# Edits to an antibody Fv against ribosomal protein eL33A

The target was large ribosomal subunit protein eL33A: MAESHRLYVKGKHLSYQRSKRVNNPNVSLIKIEGVATPQDAQFYLGKRIAYVYRASKEVRGSKIRVMWGKVTRTHGNSGVVRATFRNNLPAKTFGASVRIFLYPSNI

The starting Fv, with VH and VL each numbered sequentially, was: VH: QVQLQQWGAGLLKPSETLSLTCAVYGGSFRHAIYSWIRQPPGKGLEWIGEIIDDGTAYYNPSLKSRVTMSVDTSKNQFSLKVSSVTAADTAVYFCARLGILETDEYVWGKGTTVTVSS VL: QSVLTQPPSASGTPGQRVSISCSGSSSDVRLVYVWWYQQLPGTAPKLLIFLNNRRPSGVPDRFSGSKSGTSASLAISGLRSEDEADYYCAAFGSGNPGPVFGTGTKVTVL

A model of the two together, with the target as the first chain:
């Protein structure tokens, strides 16, 4: 199938970072498709990440909204990464798809 | 069918500031990543930086101290400034757009030749 | 060191197959995802291959990409005179915030 090409990889919003018994909603854990090791995950540090959703209200001619964030560091040993967003992702977005762009800066 | 049109001064003296602008047609200015890339004569491509529509920018560390990018969402434009230019900044400068909602490829402008005289 | 190494030139006659290698022998560059660009004289690069081996709409199927280990390859089968151009691979390096481009290969059609 001749799908449109893309310059991003897919990921999922797993959960917030935890400290003992407390969630830290400022930091989201992201599983990146095809990434199983911290070495491979390091490729994505500094990359822009987007949560794309459809809202009911149209703004500037579009119902599509984007929450921007960035990949900040690796997490654990299974290739999960930490990400921060300008506005924290809501908990209802656990399991939702995110897009990690391959052309963002690496800070 | 997004198209980019770019412009700016093509001949500069050392120590001047390079200023280039890129306008977006045929698509939304929002929901995209905007980049500048340059190619010195007879050499490969070098990524300069990127910016999104809210003005958040990231730059190549080798250029970061001299580079500023900006957006003007009312005009559907984004811009590059490179301060304190030298002969090493002589290159063709391309703007580029990656739409995150569209399945478009990385769309490139036609390039602007910039020459820094000796 | 060059971050992505390509042969400086390659040539063939019409109808032949030409292959261009791209290797990241430096620890600074990882060949996780590789793009290939075609650049005709005086023009911006045009995307031929993305994500190692995928072809965007409008790119003929005689262009193909592959990746094995630390090396990637672009193949042009059924070479035509309009394929005479510069070809660049691109990937991301660990210390560079943006893409790293290959040294470029000039393809000549004899």
């Amino acid at each position: 199938m001749a799908e449109s090409h893309r310059l991003y990889v897919k990921g999922k919003h797993l959960s917030y970072q935890r400290s003992k018994r407390v969630n830290n909603p400022n930091v989201s854990l992201i599983k990146i498709e095809g990434v199983a090791t911290p070495q491979d995950a390091q490729f994505y540090l500094g990359k822009r990440i987007a949560y794309v959703y459809r809202a009911s209200k149209e703004v500037r001619g579009s119902k599509i909204r984007v929450m921007w964030g960035k990949v900040t560091r690796t997490h654990g040993n299974s290739g999960v990464v930490r990400a921060t967003f300008r506005n924290n992702l809501p908990a209802k977005t656990f399991g939702a798809s995110v897009r990690i762009f391959l052309y963002p800066s690496n800070i | 069918q997004v198209q980019l049109q770019q412009w700016g001064a093509g001949l500069l003296k050392p120590s001047e500031t390079l200023s280039l602008t890129c306008a977006v047609y045929g698509g939304s200015f929002r929901h995209a990543i905007y980049s500048w890339i340059r190619q010195p004569p007879g050499k490969g491509l070098e990524w300069i930086g990127e910016i999104i529509d809210d003005g958040t920018a990231y730059y190549n560390p080798s250029l970061k101290s001299r580079v500023t990018m900006s957006v003007d969402t009312s005009k559907n434009q984004f811009s590059l400034k490179v301060s304190s230019v030298t002969a090493a900044d002589t290159a063709v400068y391309f703007c580029a757009r990656l739409g995150i909602l569209e399945t478009d490829e990385y769309v490139w402008g036609k390039g602007t030749t910039v020459t820094v005289s000796s | 060191q060059s971050v992505l190494t390509q042969p400086p030139s390659a040539s063939g006659t019409p109808g032949q197959r030409v292959s261009i290698s791209c290797s990241g022998s430096s620890s600074d560059v990882r060949l996780v995802y590789v793009w290939w660009y075609q650049q005709l004289p005086g023009t911006a690069p045009k995307l031929l291959i993305f994500l190692n081996n995928r072809r965007p709409s409008g790119v003929p199927d005689r262009f193909s990409g592959s990746k094995s280990g630390t090396s990637a390859s672009l193949a042009i089968s059924g070479l035509r005179s309009e394929d005479e151009a510069d070809y660049y691979c691109a990937a991301f390096g660990s210390g560079n915030p943006g893409p790293v481009f290959g040294t470029g290969t000039k393809v000549t059609v004899l």

All structures and effects described here came from computation, and none was measured in an experiment.

## VH Glu50→Asp

The first mutant, VH Glu50→Asp, was predicted to improve binding and became the current lead. In CDR-H2, the glutamate had rested against target Tyr103 and Pro104. Aspartate kept only Tyr103, while VH Ile33 took up Pro104 and VL Phe50 reached target Arg6. The charge was unchanged, so the shorter side chain probably fitted better beside this target loop.

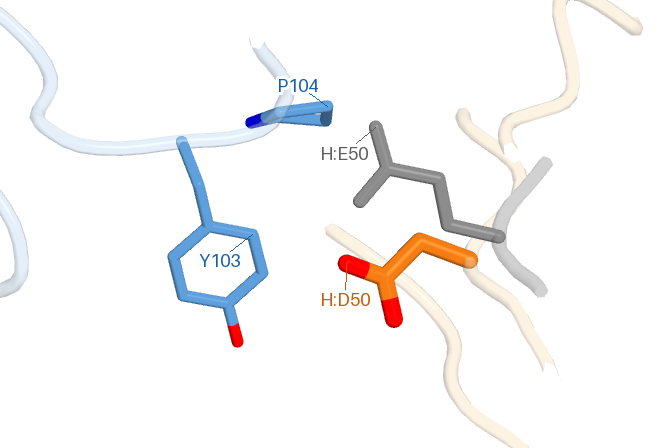
VH Glu50→Asp beside target Tyr103 and Pro104, with the old binder overlaid on the new pose, the old side chain gray, the new one orange and target residues blue. Each close-up shows one of several predicted models, with close polar atoms joined by dashes; the text goes by what most predictions agree on, which may be fewer bonds.

## VH Glu102→Thr

With VH Glu102→Thr, computed binding stayed about level, and the current lead was kept. This CDR-H3 glutamate had only grazed the target, including Lys10 and Arg99, without forming a salt bridge. Threonine made no lasting contact, although neighbouring VH Leu101 gained a backbone hydrogen bond to target Arg99. The acid apparently contributed little.

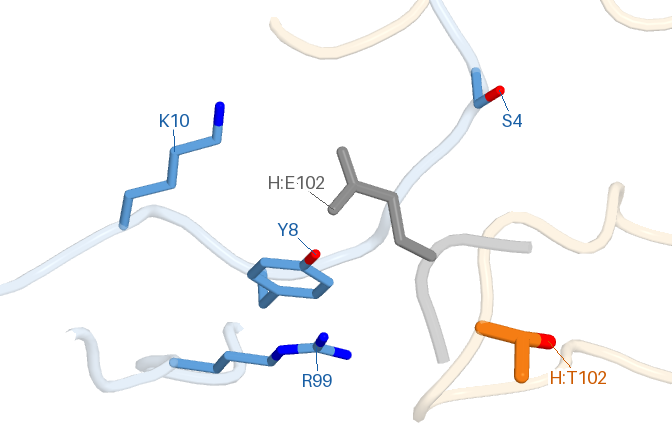
VH Glu102→Thr with target Ser4, Tyr8, Lys10 and Arg99.

## VL Gly98→Tyr

Predicted affinity decreased with VL Gly98→Tyr, and the edit was dropped. The CDR-L3 glycine had brushed target Tyr103, whereas tyrosine found no stable partner. The Fv shifted, bringing VH Ile33 onto target Arg48, Trp68 and Phe101 but separating VH Tyr106 from target His5 and VL Tyr33 from target Val9. The loop may need the small size or backbone freedom of glycine.

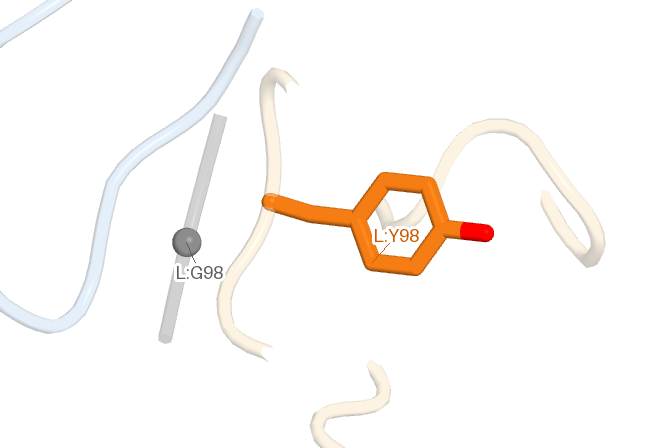
VL Gly98→Tyr in overlay, with no target residue near enough to draw.

## VL Asn96→Tyr + Pro97→Thr

The double mutant VL Asn96→Tyr + Pro97→Thr was inferior to the current lead by the score and was set aside. Both original CDR-L3 residues had lightly touched the target's C-terminal tail. Afterwards, the tyrosine only skimmed target Asn106, and the threonine held no contact. Losing proline's rigidity could have loosened the loop, but the two edits were not separated.

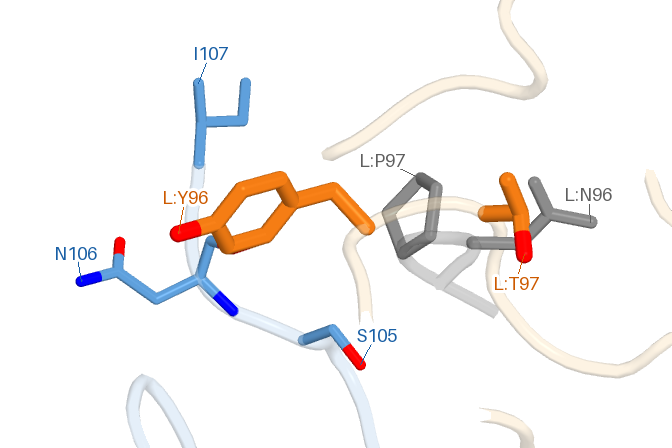
VL Asn96→Tyr + Pro97→Thr in overlay, near target Ser105, Asn106 and Ile107.

## VH Ile52→Glu

VH Ile52→Glu left predicted affinity essentially unchanged and was not carried forward. Isoleucine in CDR-H2 had scarcely reached target Arg48 and Pro104. Glutamate formed a salt bridge with that arginine, while VL Phe50 lost target Arg6. Charged groups give up water when they pair, which may be why a new salt bridge brought no net gain.

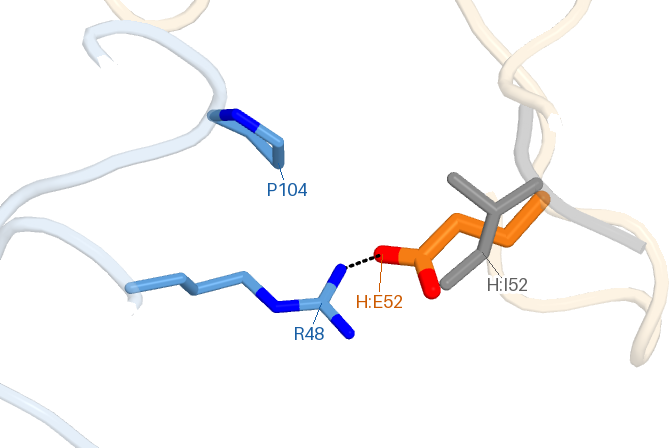
VH Ile52→Glu with target Arg48 and Pro104.

## VL Leu51→Ser + Arg54→Lys

Computed binding went down with VL Leu51→Ser + Arg54→Lys, so the current lead stood. In CDR-L2, the leucine had leaned on target Arg6, and the arginine had formed a salt bridge with target Glu3. Serine made no steady contact, lysine hardly reached Glu3, and the pose moved. An unfavourable pairing of positive charges with target Arg6 also disappeared, but that apparently did not compensate. Either edit could have been responsible.

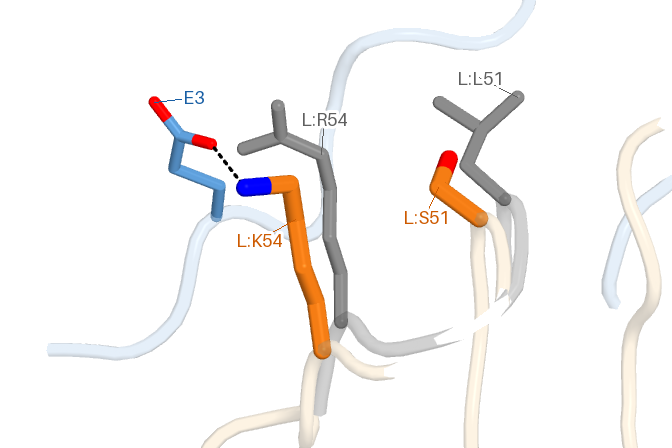
VL Leu51→Ser + Arg54→Lys in overlay, with target Glu3.

## VL Leu51→Trp

VL Leu51→Trp was predicted to impair binding and was discarded. Where leucine had lain against target Arg6, tryptophan hydrogen-bonded to that residue's backbone and touched target Val9. The Fv also moved, and VH Ile33, Asp50 and Tyr58 lost contacts with the target's Tyr103–Pro104 segment. The large ring seems to have gained its local contacts at the expense of the fit elsewhere.

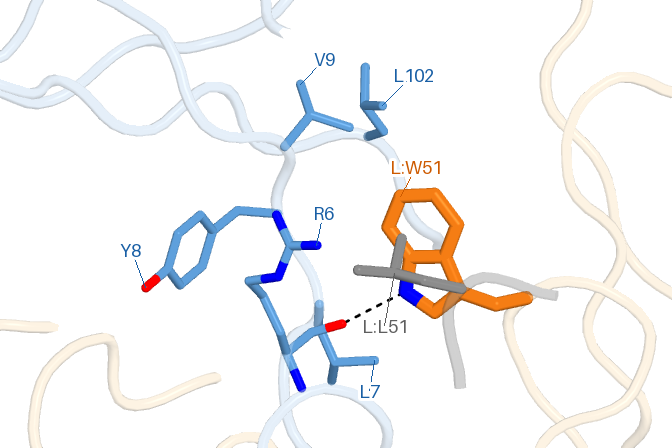
VL Leu51→Trp among target Arg6, Leu7, Tyr8, Val9 and Leu102.

## VL Phe50→Tyr

For VL Phe50→Tyr, predicted affinity decreased sharply, and phenylalanine was retained. This framework ring had lain along the target's N-terminal stretch from Glu3 to Arg6. Tyrosine kept Ser4 and His5 and hydrogen-bonded to the Glu3 backbone. However, the pose changed, VL Arg54 lost its packing against target Glu3, and VL Ser57 lost its backbone hydrogen bond to the same residue. Making room for one hydroxyl probably disturbed a closely fitted segment.

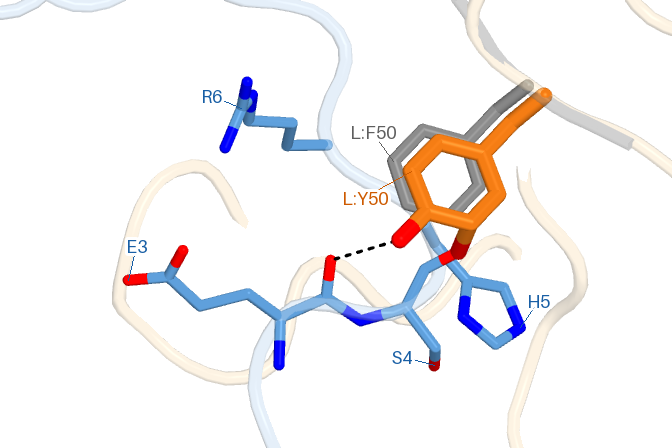
VL Phe50→Tyr alongside target Glu3, Ser4, His5 and Arg6.

## VL Tyr33→Glu

The VL Tyr33→Glu mutant was far inferior by the score and went no further. This CDR-L1 tyrosine had nestled among target Val9, Phe43, Tyr44 and Leu102, with a hydrogen bond to Tyr44. The mutant could not be placed reliably on the target, so its contacts were unknown. A charged carboxylate was presumably a poor substitute for an aromatic ring in such hydrophobic surroundings.

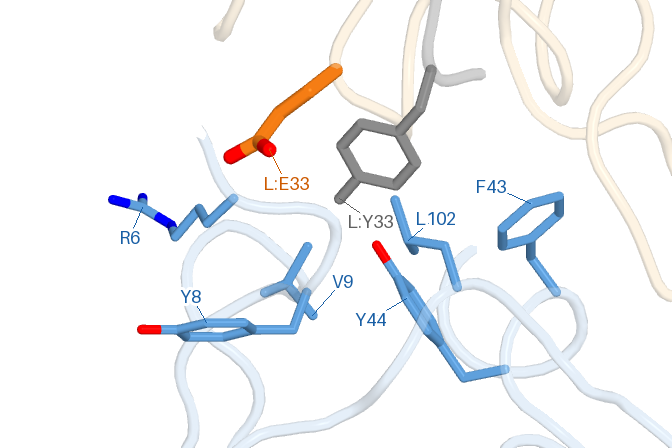
VL Tyr33→Glu with target residues including Val9, Phe43, Tyr44 and Leu102.

## VL Val32→Ile + Arg55→Ser

Together, VL Val32→Ile + Arg55→Ser sent computed binding steeply down, and neither edit was kept. In CDR-L1, isoleucine met target Phe43 as valine had. In CDR-L2, a faint contact with target Glu3 became a hydrogen bond between backbones. Among other changes, VL Tyr33 lost its packing against target Tyr44, and VL Phe50 lost target Arg6. This mutant alone could not show which edit mattered.

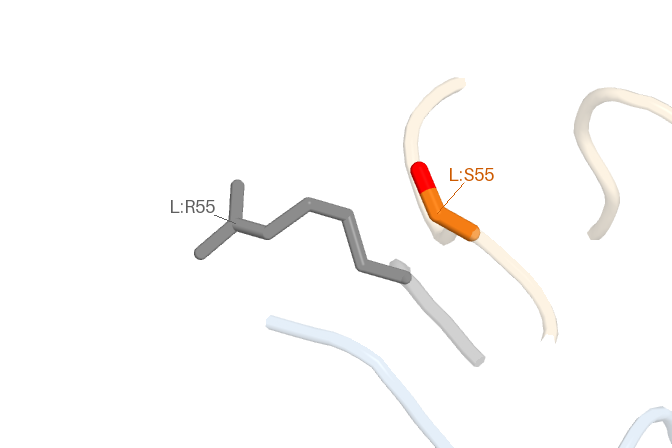
VL Arg55→Ser, with no target residue close enough to show.

## VH Tyr106→Leu

VH Tyr106→Leu decreased predicted affinity, leaving the current lead in place. The CDR-H3 tyrosine had contacted target His5, whereas leucine sat against target Tyr103 in a shifted pose. VH Ile33 and Asp50 both lost that target tyrosine, and VH Tyr58 lost target Pro104. The aromatic ring against His5 may have helped to set the orientation of the Fv.

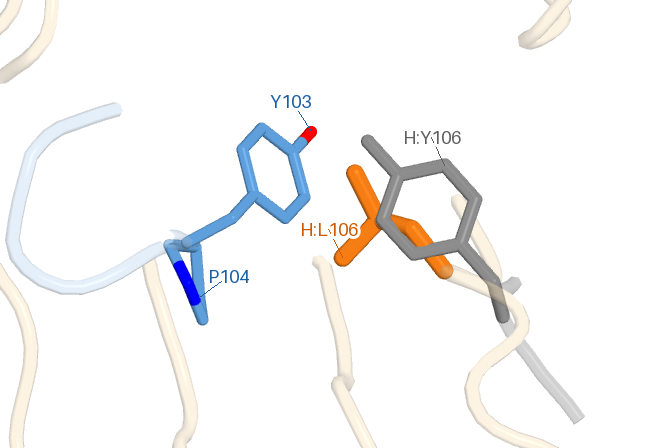
VH Tyr106→Leu in overlay, with target Tyr103 and Pro104.

## VL Val32→Ile

On its own, VL Val32→Ile was predicted to impair binding severely, so valine stayed. Both side chains touched target Phe43. Elsewhere, VL Phe92 gained target Leu102 and VH Tyr106 lost target His5, changes too modest to explain so large an effect. Space for the extra methyl group may have been lacking. This edit could by itself account for the decline seen when it was paired with VL Arg55→Ser.

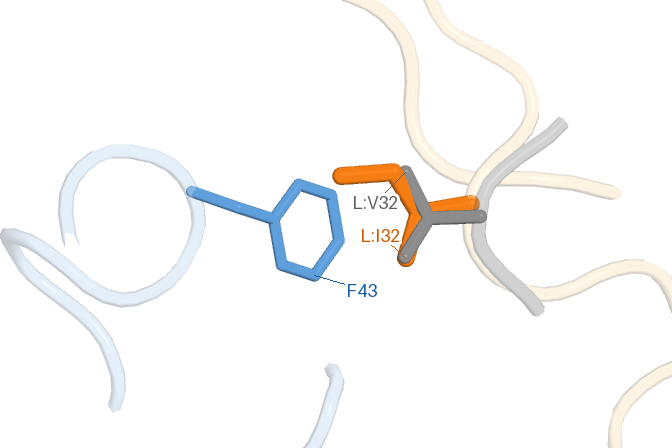
VL Val32→Ile next to target Phe43.

## VH Ile52→Trp

Computed binding went up with VH Ile52→Trp, and this mutant became the current lead. Isoleucine had made only marginal contact, but tryptophan spread across target Arg48, Trp68, Phe101 and Tyr103. Nearby, VH Asp54 gained salt bridges to target Arg48 and Arg86, although VH Ile33 lost target Tyr103 and Pro104.

An indole offers a broad, flat face to aromatic rings and to arginine. Since glutamate here had paired with Arg48 without benefit, covering this largely aromatic patch probably mattered more than matching its charge from this position.

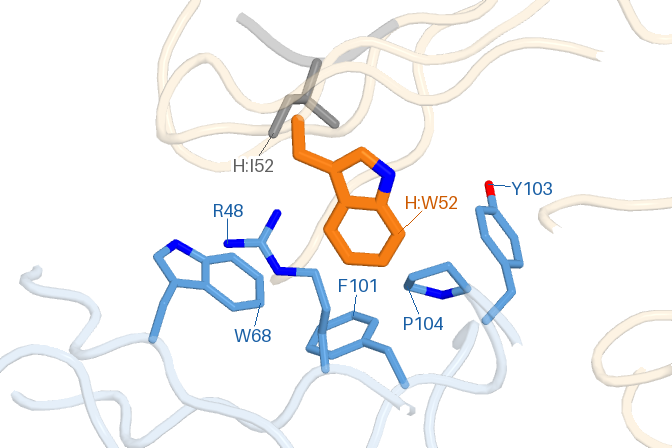
VH Ile52→Trp with target Arg48, Trp68, Phe101, Tyr103 and Pro104.

## VH Asp53→Phe

Adding VH Asp53→Phe gave a mutant comparable by the score, and the current lead did not change. Phenylalanine settled against target Trp68, which the CDR-H2 aspartate had only brushed. Meanwhile, VH Asp54 lost its own contact with that tryptophan, and VH Tyr58 lost target Arg48. The loop appears to have traded contacts of similar worth.

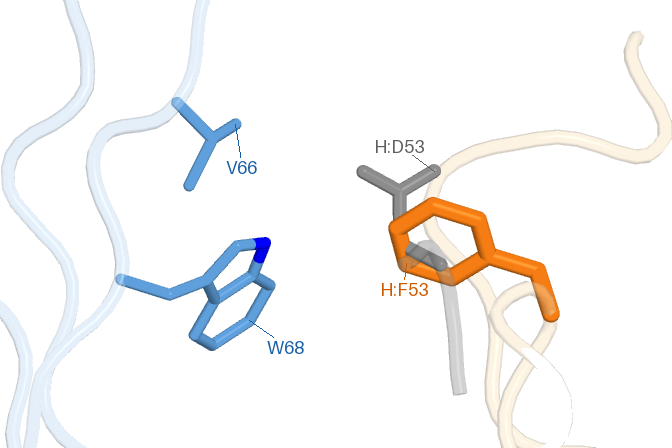
VH Asp53→Phe near target Val66 and Trp68.

## VL Ser94→Phe + Asn96→Leu

Predicted affinity increased with VL Ser94→Phe + Asn96→Leu, and both CDR-L3 edits joined the current lead. Serine had lacked a stable partner, whereas phenylalanine lay against Gln42 and Phe43 on a target helix. Leucine, like the asparagine before it, only grazed target Ser105. The contacts suggested that the new ring extended the hydrophobic cover around Phe43, but neither edit was tested alone, so the credit belonged to the pair.

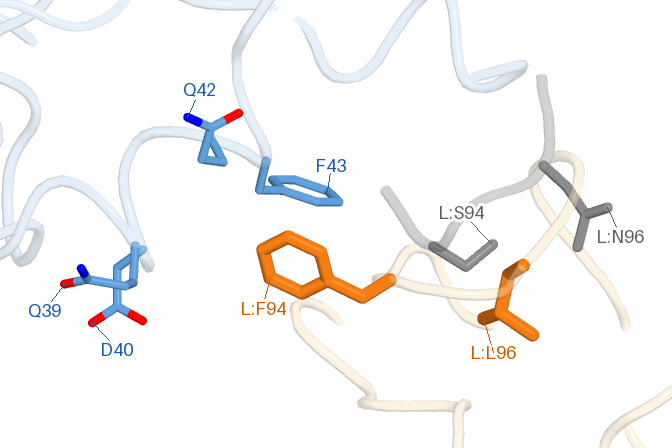
VL Ser94→Phe + Asn96→Leu in overlay, with target Gln39, Asp40, Gln42 and Phe43.

## VH Asp50→Glu

VH Asp50→Glu, a return to the starting residue, was inferior by the score, and aspartate was kept. Both acids lay against target Tyr103 and hydrogen-bonded to it, and the mutant even added contacts elsewhere, so the contacts did not explain the result. Still, the shorter acid had now been favoured in two different backgrounds.

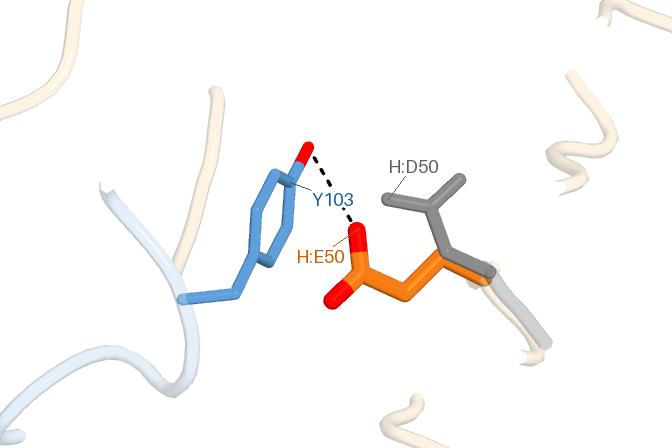
VH Asp50→Glu beside target Tyr103.

## VH Trp52→Asn + VL Phe92→Ala

With VH Trp52→Asn + VL Phe92→Ala, computed binding went down markedly, and both edits were rejected. Asparagine still touched target Arg48 and Trp68, hydrogen-bonding to the arginine, but no longer reached target Phe101 or Tyr103. In CDR-L3, phenylalanine had spanned target Leu7, Phe43, Leu102 and Tyr103, of which alanine kept only Phe43. The pose shifted, and VH Asp50 lost its hydrogen bond to target Tyr103. Removing two large rings probably hollowed out the interface, although each edit's share was unknown.

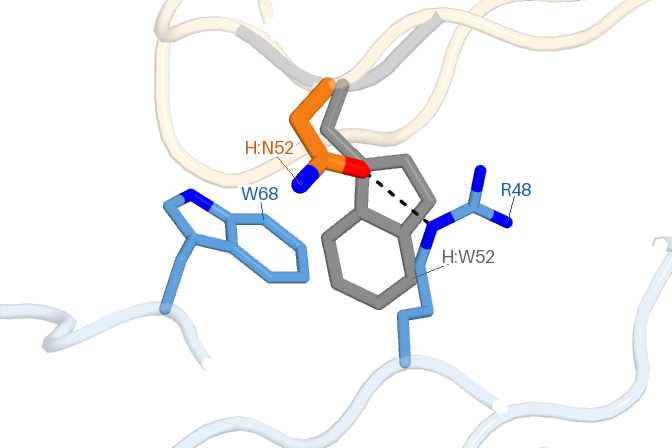
VH Trp52→Asn in overlay, with target Arg48 and Trp68.

## VH Glu50→Asp + Ile52→Trp with VL Ser94→Phe + Asn96→Leu

The best design overall carried these four edits. It was far superior to the start by the score, and its interface was predicted with confidence.

Its sequences were: VH: QVQLQQWGAGLLKPSETLSLTCAVYGGSFRHAIYSWIRQPPGKGLEWIGDIWDDGTAYYNPSLKSRVTMSVDTSKNQFSLKVSSVTAADTAVYFCARLGILETDEYVWGKGTTVTVSS VL: QSVLTQPPSASGTPGQRVSISCSGSSSDVRLVYVWWYQQLPGTAPKLLIFLNNRRPSGVPDRFSGSKSGTSASLAISGLRSEDEADYYCAAFGFGLPGPVFGTGTKVTVL

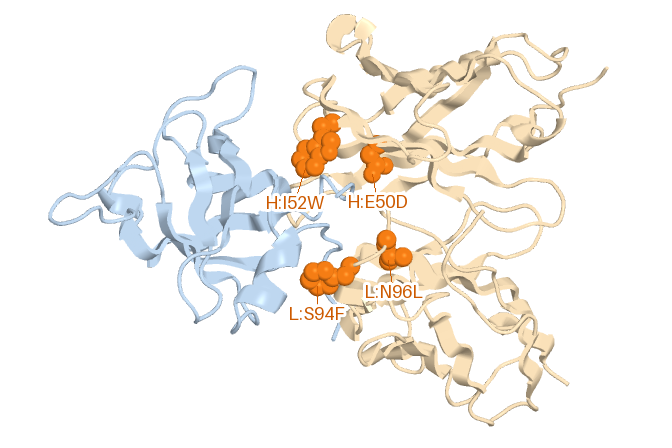
The whole final complex, with the target pale blue, the binder pale orange and the side chains that differ from the start as orange spheres.

## What eL33A asked of a binder

The predictions favoured aromatic side chains on two hydrophobic patches. Around target Trp68, Phe101 and Tyr103, that meant tryptophan at VH 52, accompanied by VH Ile100. A short acid was preferred at VH 50, and VH Asp54 paired with the flanking target Arg48 and Arg86. Around target Phe43 and Leu102, the favoured arrangement was VL Tyr33 and Phe92, a compact valine at VL 32, and VL Phe94 together with Leu96.

Along the target's N-terminal stretch, the models preferred the existing residues: VL Phe50 without a hydroxyl, a medium-sized hydrophobe at VL 51 together with VL Arg54 beside target Glu3, and the ring of VH Tyr106 against target His5.

The predictions argued against an acid at VL 33, extra bulk at VL 32, 50, 51 or 98, replacing VL Asn96 and Pro97 with tyrosine and threonine, and removing the rings at VH 52 and VL 92 together. A new hydrogen bond or salt bridge did not guarantee a gain, and every mutant that shifted the pose had lower predicted affinity.